# An antibody Fv against a bacterial DUF3791 protein

The target is a small bacterial protein containing a DUF3791 domain. The site was mostly helical, combining an N-terminal stretch around Phe7 and Phe10 with a largely polar segment from Asn42 to Glu52 and, near the C-terminus, His67 and Trp69.

Target sequence: MTNEMKFFLFLIERYAAAKDRLTGDVLREWDERGVTQRIFNNYETYHQERLENAFEDIDSLLTTGRHAW

Starting Fv: VH: QVQLVQSGAEVKKPGASVKVSCKASGFTITDYHLHWVRQAPGQRLEWMGWIDVEYDFAIYDAKFQGRVTITRDTSASTAYMELSSLRSEDTAVYYCARFELSDPDSDVWGQGTLVTVSS VL: DIVMTQSPDSLAVSLGERATINCKSSQSLLNSNYQKNMLAWYQQKPGQPPKLLIYWASTRASGVPDRFSGSGSGTDFTLTISSLQAEDVAVYYCKQNLSDYTFGGGTKVEIK

Backbone model:
């Protein structure tokens, strides 16, 4: 398993936990909103950030279509 | 004051393992990632991996996958790096470091730990 | 993997003269979220950990003398010491942190 995939699984699990949601439901939402690949491709930034900062950026992508920072 | 203090020098035989500790003071380690970087004599610095201290989640450079394990004990404010199956080319100074992507000026390095691997 | 190449390997410069160190990356270091080139310069003296001099290619770290400056973008970066002092004798490393962390091979700076 690549570091990118390992981190993506960690990220979505922690994001789902922070939102009190099931990971499968979060993934479905990300797919429906067309952001899953963008989040995965932003590995280089997200894995170097505190998770809370990555969550803020993901929420911005979902609500505005733009990065929070 | 913010600092990282590492355990003392080690001498090991090929095939052994070494575990280096890195104790933090002056900051809360669960707020940061802690990194491990090594430097063989006369060589460039090599990044080995980091740990998200809060979640006990680590990422390793491909060169060290399968031989390195980075862990922590939050109650002791300490991170650890264990390198197994040691070879003579693993002789190096091993550093722990705190890097912050959004505030790089807050860079903190431990003093380094010399690990010598010889027959 | 991003390859970092420094030049020269060593450099001898007279006191008070300009020292120029180059670093080249195998791909652009621009981070689109930060809008910054993820390139840092470190100074390392014998028996000591590296000390941060420059981050984001051109921003001087706190407490670093004005004679140290960084420039460049994308793949080509330069560290300049405008007036070399005796205490500047060290090995200098560039580092990228766009994709994990990779250091250059180092440049040893000596007094001529």
């Amino acid at each position: 398993m690549t570091n990118e995939m390992k981190f993506f699984l960690f990220l979505i699990e922690r994001y789902a936990a922070a939102k009190d949601r099931l990971t499968g439901d979060v993934l479905r939402e990300w797919d429906e909103r067309g952001v899953t690949q963008r989040i995965f491709n932003n590995y280089e930034t997200y894995h170097q950030e505190r998770l809370e900062n990555a969550f803020e950026d993901i929420d911005s992508l979902l609500t505005t279509g733009r990065h929070a920072w | 004051q913010v600092q990282l203090v590492q355990s003392g020098a080690e001498v090991k035989k090929p095939g052994a393992s070494v575990k280096v500790s890195c104790k933090a003071s002056g900051f809360t380690i669960t707020d940061y990632h802690l990194h491990w970087v090594r430097q063989a004599p006369g060589q460039r610095l090599e990044w080995m991996g980091w740990i998200d201290v809060e979640y006990d989640f680590a990422i390793y450079d491909a060169k060290f996958q399968g031989r390195v394990t980075i862990t922590r004990d939050t109650s002791a404010s300490t991170a650890y790096m264990e390198l197994s199956s040691l070879r003579s080319e693993d002789t190096a100074v091993y550093y722990c470091a705190r890097f912050e992507l959004s505030d790089p000026d807050s860079d903190v390095w431990g003093q380094g730990t010399l690990v010598t691997v010889s027959s | 993997d991003i390859v970092m190449t420094q030049s020269p390997d060593s450099l001898a410069v007279s006191l008070g003269e300009r020292a120029t160190i180059n670093c080249k990356s195998s791909q652009s270091l621009l981070n689109s979220n930060y809008q910054k080139n993820m390139l840092a310069w470190y100074q390392q003296k014998p028996g000591q950990p590296p000390k941060l001099l420059i981050y984001w290619a051109s921003t001087r770290a706190s407490g670093v003398p004005d004679r140290f400056s960084g420039s460049g973008s994308g793949t080509d970066f330069t560290l300049t010491i405008s007036s070399l002092q005796a205490e500047d004798v060290a090995v200098y490393y560039c580092k990228q942190n766009l994709s994990d962390y990779t250091f250059g091979g180092g440049t040893k700076v000596e007094i001529k």

All structures and effects on binding here were computed, not measured. Numbering is sequential along each chain and follows no antibody scheme. Binder residues are marked VH or VL, and all others belong to the target. Each trial edited the incumbent, the best design up to that point, and was compared with it.

## CDR-H2 and CDR-L1

The first trial was VH Asp52Ile, and in silico its affinity was on par with the incumbent's. The aspartate in CDR-H2 had only grazed target Phe10 and Leu51, whereas isoleucine rested against Phe10. A nonpolar side chain suits such neighbours, but the added contact brought no clear benefit, and the starting design stayed.

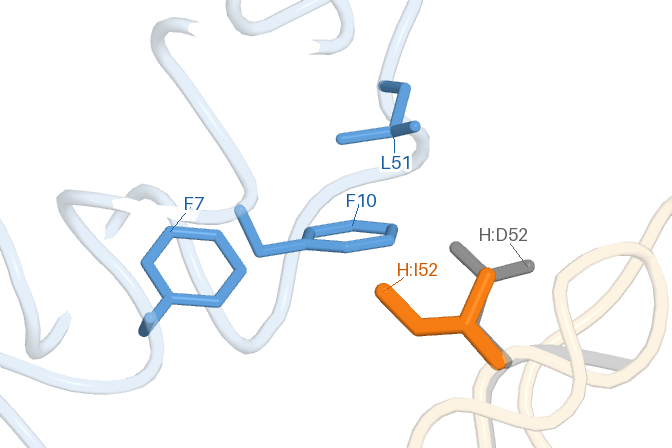
VH Asp52Ile beside target Phe7, Phe10 and Leu51, with the old side chain gray, the new one orange and target residues blue. These views use one predicted model apiece and draw its polar contacts as dashes; the description keeps to bonds found in a majority of the models.

Following VL Tyr34Phe, the complex was predicted to be about equally stable. Removing the hydroxyl cost this CDR-L1 residue its hydrogen bond to target Glu49, along with its packing there, but the ring still lay against Trp69. VH Ser102 picked up hydrogen bonding to Glu49, which may have compensated.

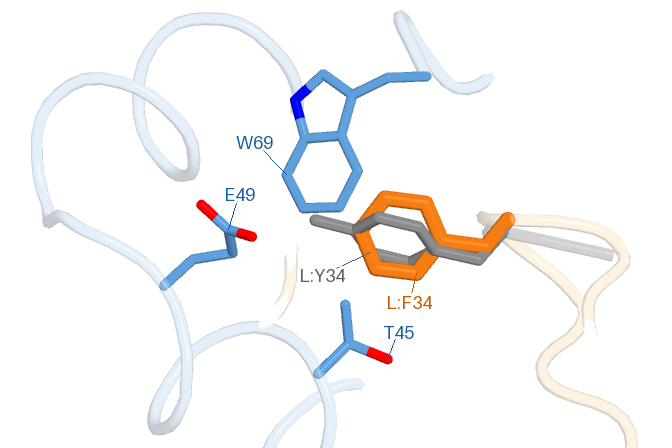
VL Tyr34Phe with target Thr45, Glu49 and Trp69.

For VH Asp52Val, the computed verdict was an equivalent binder. Like isoleucine, valine made contact with target Phe10, and VH His33 gained a hydrogen bond to the Glu49 backbone. The position seemed to tolerate aspartate and branched nonpolar residues alike.

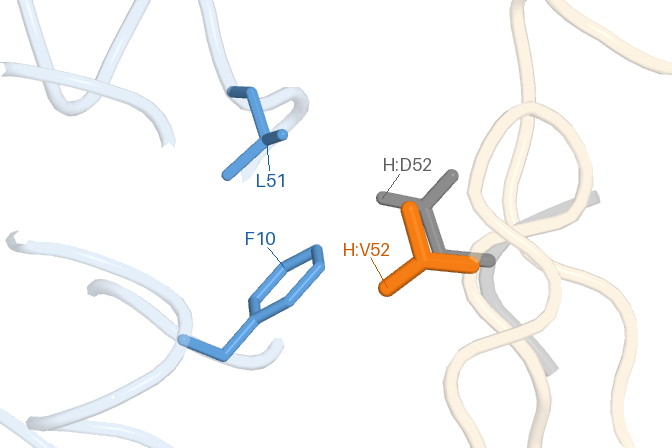
VH Asp52Val with target Phe10 and Leu51.

Between the incumbent and VH Tyr55Phe, neither was the better predicted binder. Phenylalanine covered target Phe10, Arg14 and Leu51 just as tyrosine had, suggesting that the ring did the work and the hydroxyl was dispensable. The starting design remained the incumbent.

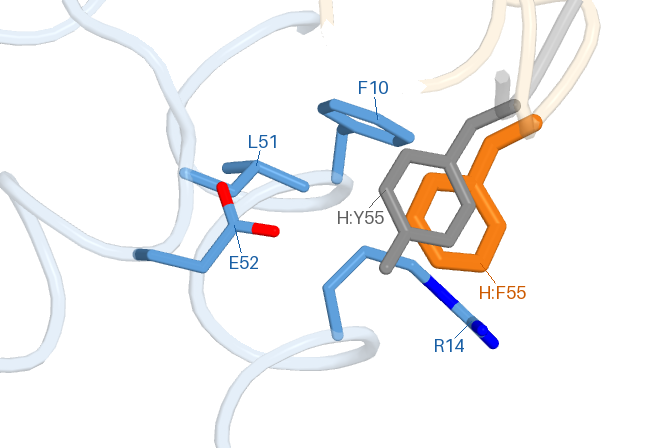
VH Tyr55Phe with target Phe10, Arg14, Leu51 and Glu52.

## Around target Arg50 and Gln48

The modelled affinity of VH Asp31Gln + VH Ala58Leu roughly matched the incumbent's. Glutamine only skimmed target Arg50, as aspartate had, and leucine found no lasting contact where alanine had brushed Lys6. An unfavorable approach of VH Glu54 to target Glu52 disappeared, but so did the backbone hydrogen bond from VH Tyr60 to Asn3. Neither edit was kept.

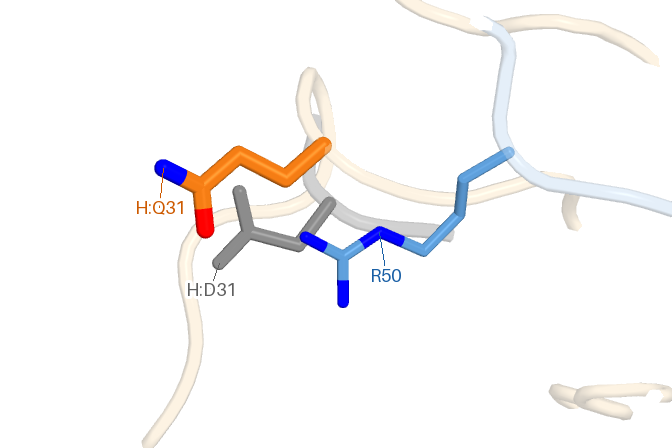
VH Asp31Gln with target Arg50.

After VH Phe99Tyr + VL Met38Phe, the predicted complex was more stable, and this variant became the incumbent. Neither original residue had touched the target steadily, and the replacements only just reached Gln48, so the larger changes lay elsewhere. Hydrogen bonds formed from the VH Ala58 backbone to Lys6, from VL Asn33 to Thr45 and from VL Asn97 to Gln48, while those from VL Ser99 to Glu44 and VL Tyr101 to Gln48 were lost. VL Asp100 also no longer sat near the like charge of Glu44. The edits may have reseated the loops, though neither could be credited alone.

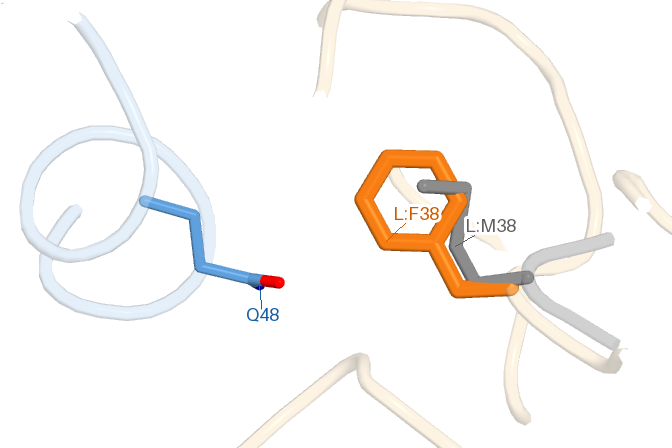
VL Met38Phe with target Gln48.

## The light-chain loops

VL Asn97Thr + VL Asp100Ile was predicted to be a badly impaired binder. In CDR-L3, threonine retained the backbone hydrogen bond to target Gln48 but lacked the one made by asparagine's side chain. VL Asp100 had hydrogen-bonded to Tyr43 and, through its backbone, to His47, whereas isoleucine hardly reached either. The loss of these polar links was a plausible cause, with each edit's share unknown.

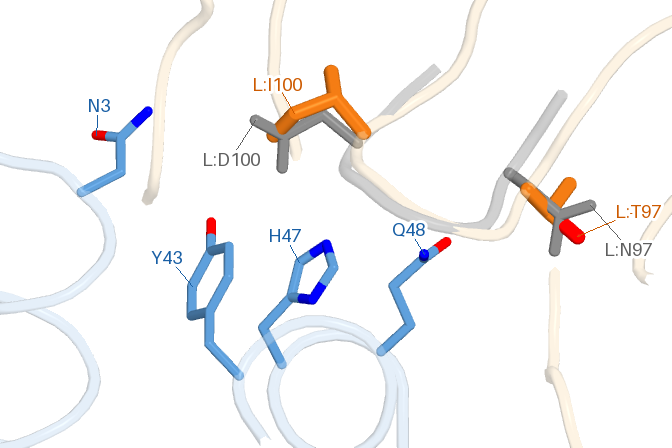
VL Asn97Thr + VL Asp100Ile with target Asn3, Tyr43, His47 and Gln48.

Set against VH Thr30Asp + VL Asp100Leu, the incumbent was by far the better modelled binder. VH Thr30 had been marginally in touch with target Arg50, and aspartate made no stable contact. Leucine kept the backbone bond to His47 but had no polar group to offer Tyr43. That missing bond was shared with the preceding trial, pointing toward VL position 100 without isolating it.

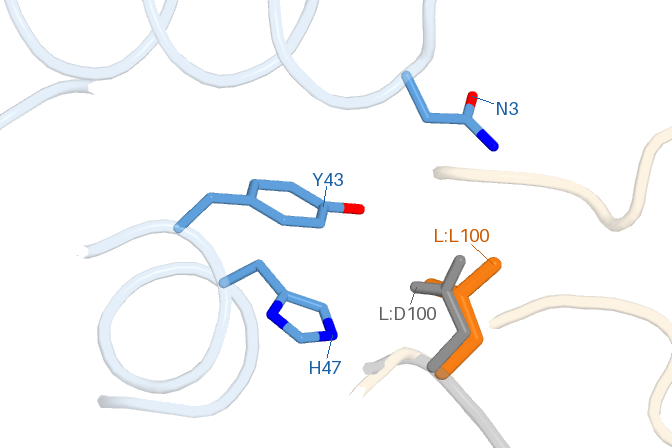
VL Asp100Leu with target Asn3, Tyr43 and His47.

With VL Asn31Asp, computed affinity declined relative to the incumbent. Aspartate preserved the hydrogen bond to target Thr45, so that contact did not explain the drop. A new negative charge near Glu44 may have been unwelcome. Elsewhere, VL Leu98 came away from Glu44 and VL Asp100 lost its bond to Tyr43.

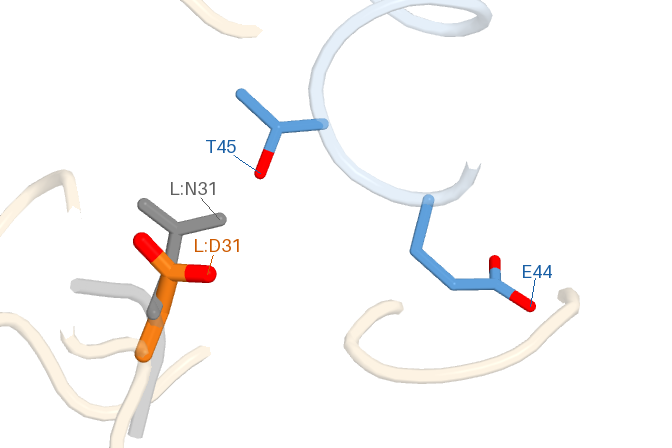
VL Asn31Asp with target Glu44 and Thr45.

## CDR-H2 and CDR-L3

Following VH Phe57Asp, the complex was expected to be far less stable. The phenylalanine had nestled against target Lys6, Phe7 and Phe10, while the short, charged aspartate scarcely reached Phe10. Nearby, VH Ile59 let go of Asn3 and Lys6, and the VH Ala58 backbone bond broke. The ring appeared to anchor this stretch of CDR-H2 on the target's N-terminal helix.

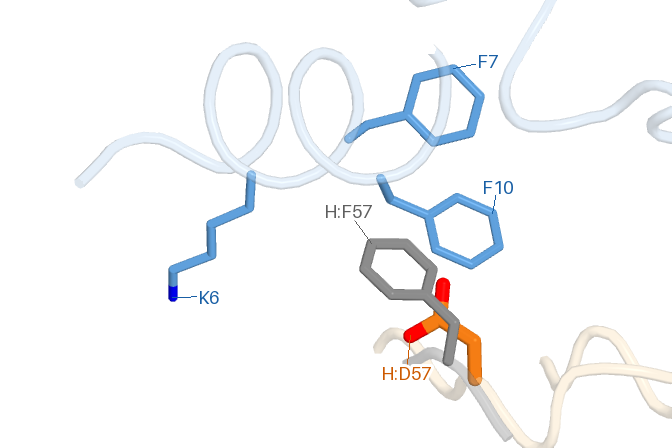
VH Phe57Asp with target Lys6, Phe7 and Phe10.

For VH Ala58Thr, the predicted verdict was an improved binder, and it took over as incumbent. Threonine made the same backbone hydrogen bond to target Lys6 as alanine, so its own contacts did not account for the gain. In CDR-H3, VH Leu101 gained contact with Thr45 and a backbone-to-backbone bond with Gln48, and VH Ser102 bonded to Asn53, although some contacts elsewhere were lost. The effect was probably indirect, and bulk alone seemed an unlikely reason, since leucine here had not helped in an earlier pair of edits.

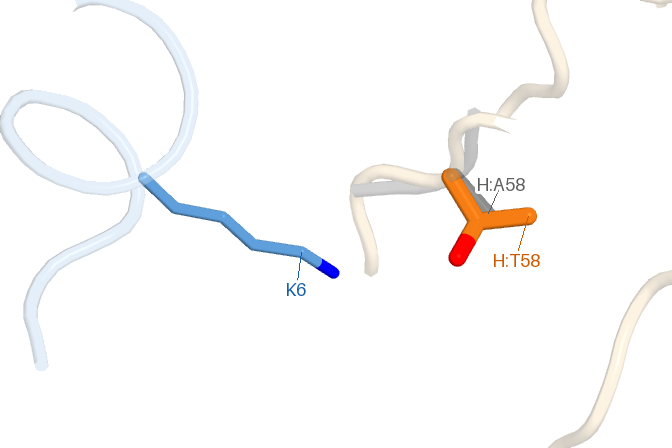
VH Ala58Thr with target Lys6.

Of the incumbent and VH Tyr55Trp + VL Ser99Tyr, the better predicted binder was the incumbent. Tryptophan still lay across target Phe10, Arg14 and Leu51. The new VL tyrosine traded serine's hydrogen bond with Glu44 for one with Glu4 and leaned on Glu4 and Tyr43. Meanwhile, the CDR-H3 bonds to Gln48 and Asn53 vanished. Either larger side chain could have shifted the fit.

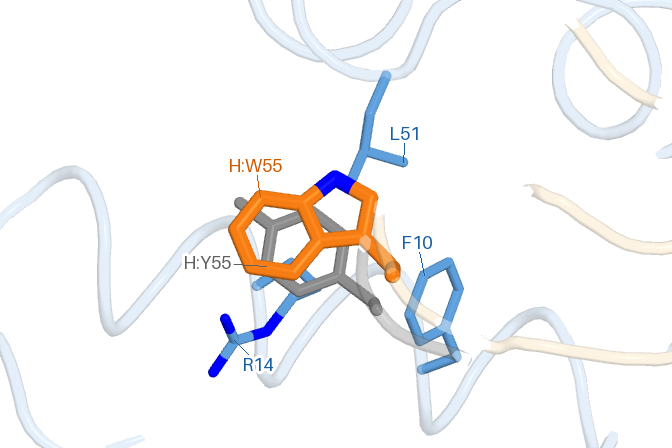
VH Tyr55Trp with target Phe10, Arg14 and Leu51.

In silico, VL Asn97Lys + VL Leu98Phe had lower affinity than the incumbent. Lysine, like threonine before it, held target Gln48 through the backbone only, and phenylalanine stayed as peripheral to Glu44 and Gln48 as leucine had been. A new salt bridge between VH Asp31 and Arg50 was not enough to prevent the decline. The result fitted a role for the asparagine's amide, though CDR-H3 again lost its bonds to Gln48 and Asn53.

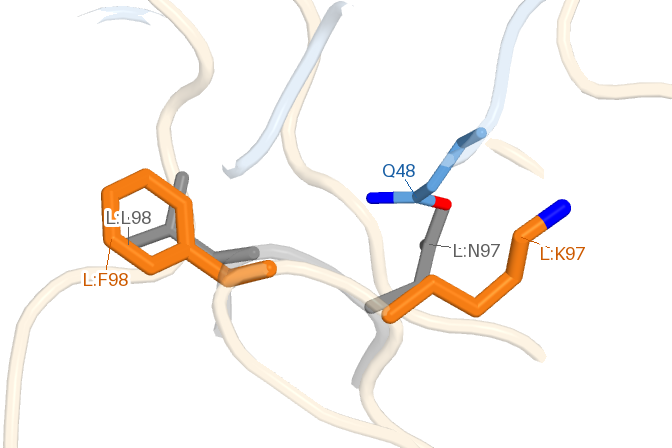
VL Asn97Lys + VL Leu98Phe with target Gln48.

After VH Tyr55Arg, the modelled complex was much less stable. Arginine kept contact with target Phe10 and Leu51 and formed a salt bridge with Glu52, but gave up Arg14, which would be expected to repel it. The CDR-H3 bonds to Gln48 and Asn53 were lost too. Since phenylalanine had been tolerated, this spot seemed to prefer a neutral ring, even over a side chain offering a salt bridge.

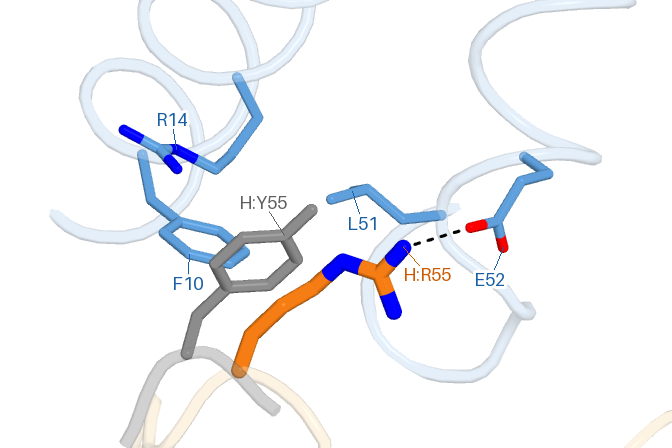
VH Tyr55Arg with target Phe10, Arg14, Leu51 and Glu52.

## CDR-H3 and CDR-L3

VH Leu101Ile + VL Ser99Arg was computed to be an improved binder and became the incumbent. Isoleucine sat against target Thr45, Gln48 and Glu49 as leucine had, though without the backbone bond to Gln48. Arginine replaced serine's hydrogen bond to Glu44 with packing and salt bridges to Glu4 and Glu44, a natural match for that acidic patch. VH His33 regained contact with Gln48, VH Ile59 regained Lys6, and VH Tyr55 bonded to Glu52. This trial alone could not say which edit mattered.

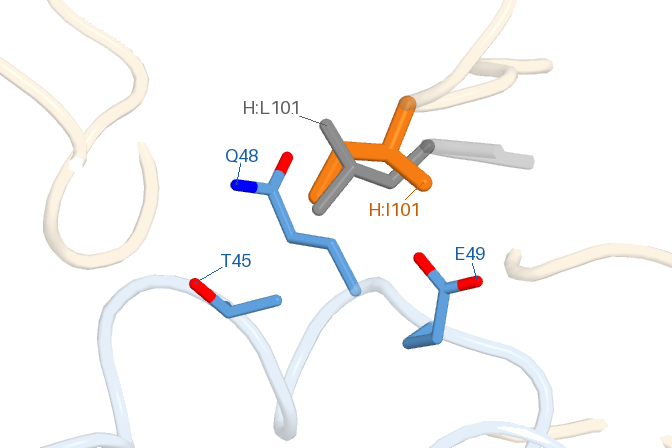
VH Leu101Ile with target Thr45, Gln48 and Glu49.

Between the incumbent and the reversion VL Arg99Ser, neither was clearly the better predicted binder. The salt bridges disappeared, and serine only brushed target Glu4, Tyr43 and His47. Because this variant still carried VH Ile101, the preceding gain probably came mainly from the isoleucine, whose branching near the backbone may have steadied CDR-H3. Salt bridges often add little when water competes for the charges. The incumbent kept its arginine.

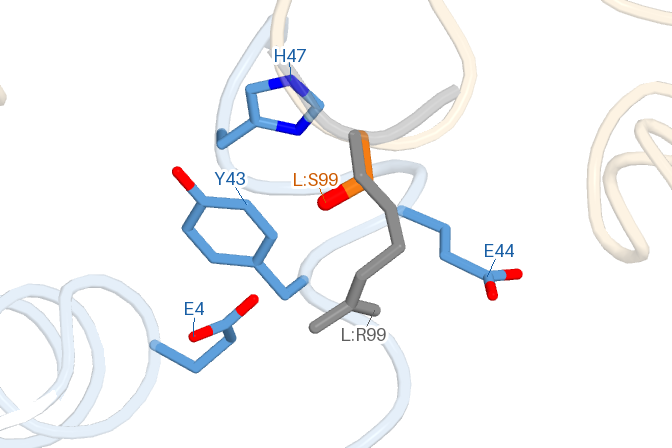
VL Arg99Ser with target Glu4, Tyr43, Glu44 and His47.

The computed affinity of VL Leu98Tyr + VL Asp100Gly fell below the incumbent's. Tyrosine had less contact with target Glu44 than leucine. Glycine made a backbone bond to Glu44 but gave up the aspartate's hold on Tyr43 and His47, and VH His33 lost its contacts with His47 and Gln48. Every replacement of VL Asp100 had thus lost the Tyr43 bond and fared worse, always alongside another edit.

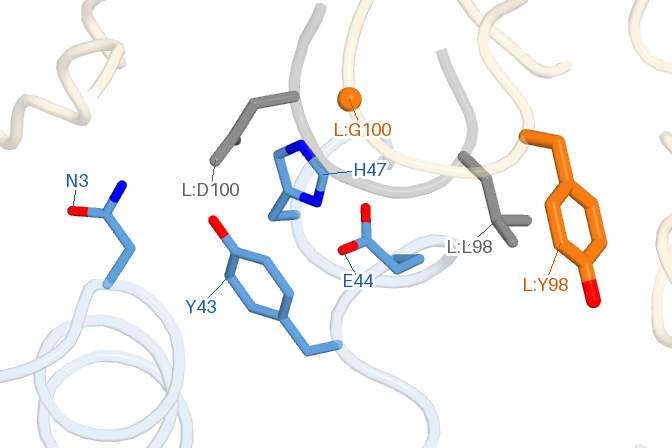
VL Leu98Tyr + VL Asp100Gly with target Asn3, Tyr43, Glu44 and His47.

## The whole interface

The best design overall carried VH Ala58Thr + VH Phe99Tyr + VH Leu101Ile + VL Met38Phe + VL Ser99Arg. It was predicted to bind far better than the starting Fv, and its interface was modelled with confidence.

Final Fv: VH: QVQLVQSGAEVKKPGASVKVSCKASGFTITDYHLHWVRQAPGQRLEWMGWIDVEYDFTIYDAKFQGRVTITRDTSASTAYMELSSLRSEDTAVYYCARYEISDPDSDVWGQGTLVTVSS VL: DIVMTQSPDSLAVSLGERATINCKSSQSLLNSNYQKNFLAWYQQKPGQPPKLLIYWASTRASGVPDRFSGSGSGTDFTLTISSLQAEDVAVYYCKQNLRDYTFGGGTKVEIK

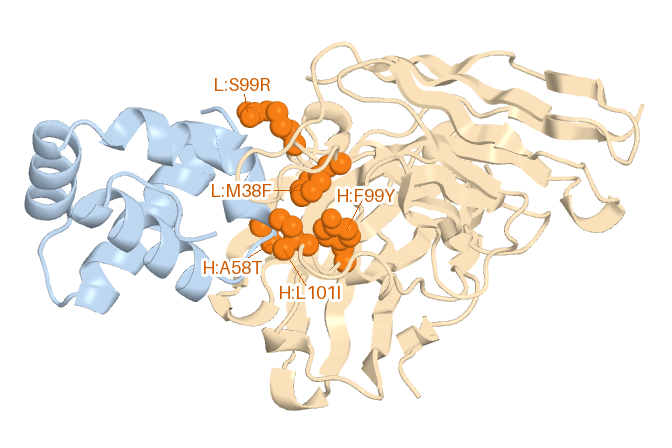
The whole final complex, with the target pale blue, the binder pale orange and side chains that differ from the start shown as orange spheres.

The predictions favored neutral aromatic rings over the target's N-terminal helix: phenylalanine at VH 57 against Lys6, Phe7 and Phe10, and tyrosine or phenylalanine at VH 55 against Phe10, Arg14 and Leu51. Along the polar segment they favored a neutral amide at VL 31 for Thr45 and, on evidence from paired edits, asparagine at VL 97 for Gln48 and aspartate at VL 100 for Tyr43. Threonine at VH 58, isoleucine at VH 101 and the combination of VH Tyr99 with VL Phe38 were also preferred, probably for how they positioned the loops.

There was more latitude at VH 52, which accepted aspartate, valine or isoleucine, at VL 34, which accepted tyrosine or phenylalanine, and at VL 99, which accepted serine or arginine. The predictions argued against swapping the CDR-H2 rings for charged residues, placing an acid at VL 31, or stripping CDR-L3 of the side chains that hydrogen-bonded to target Tyr43 and Gln48.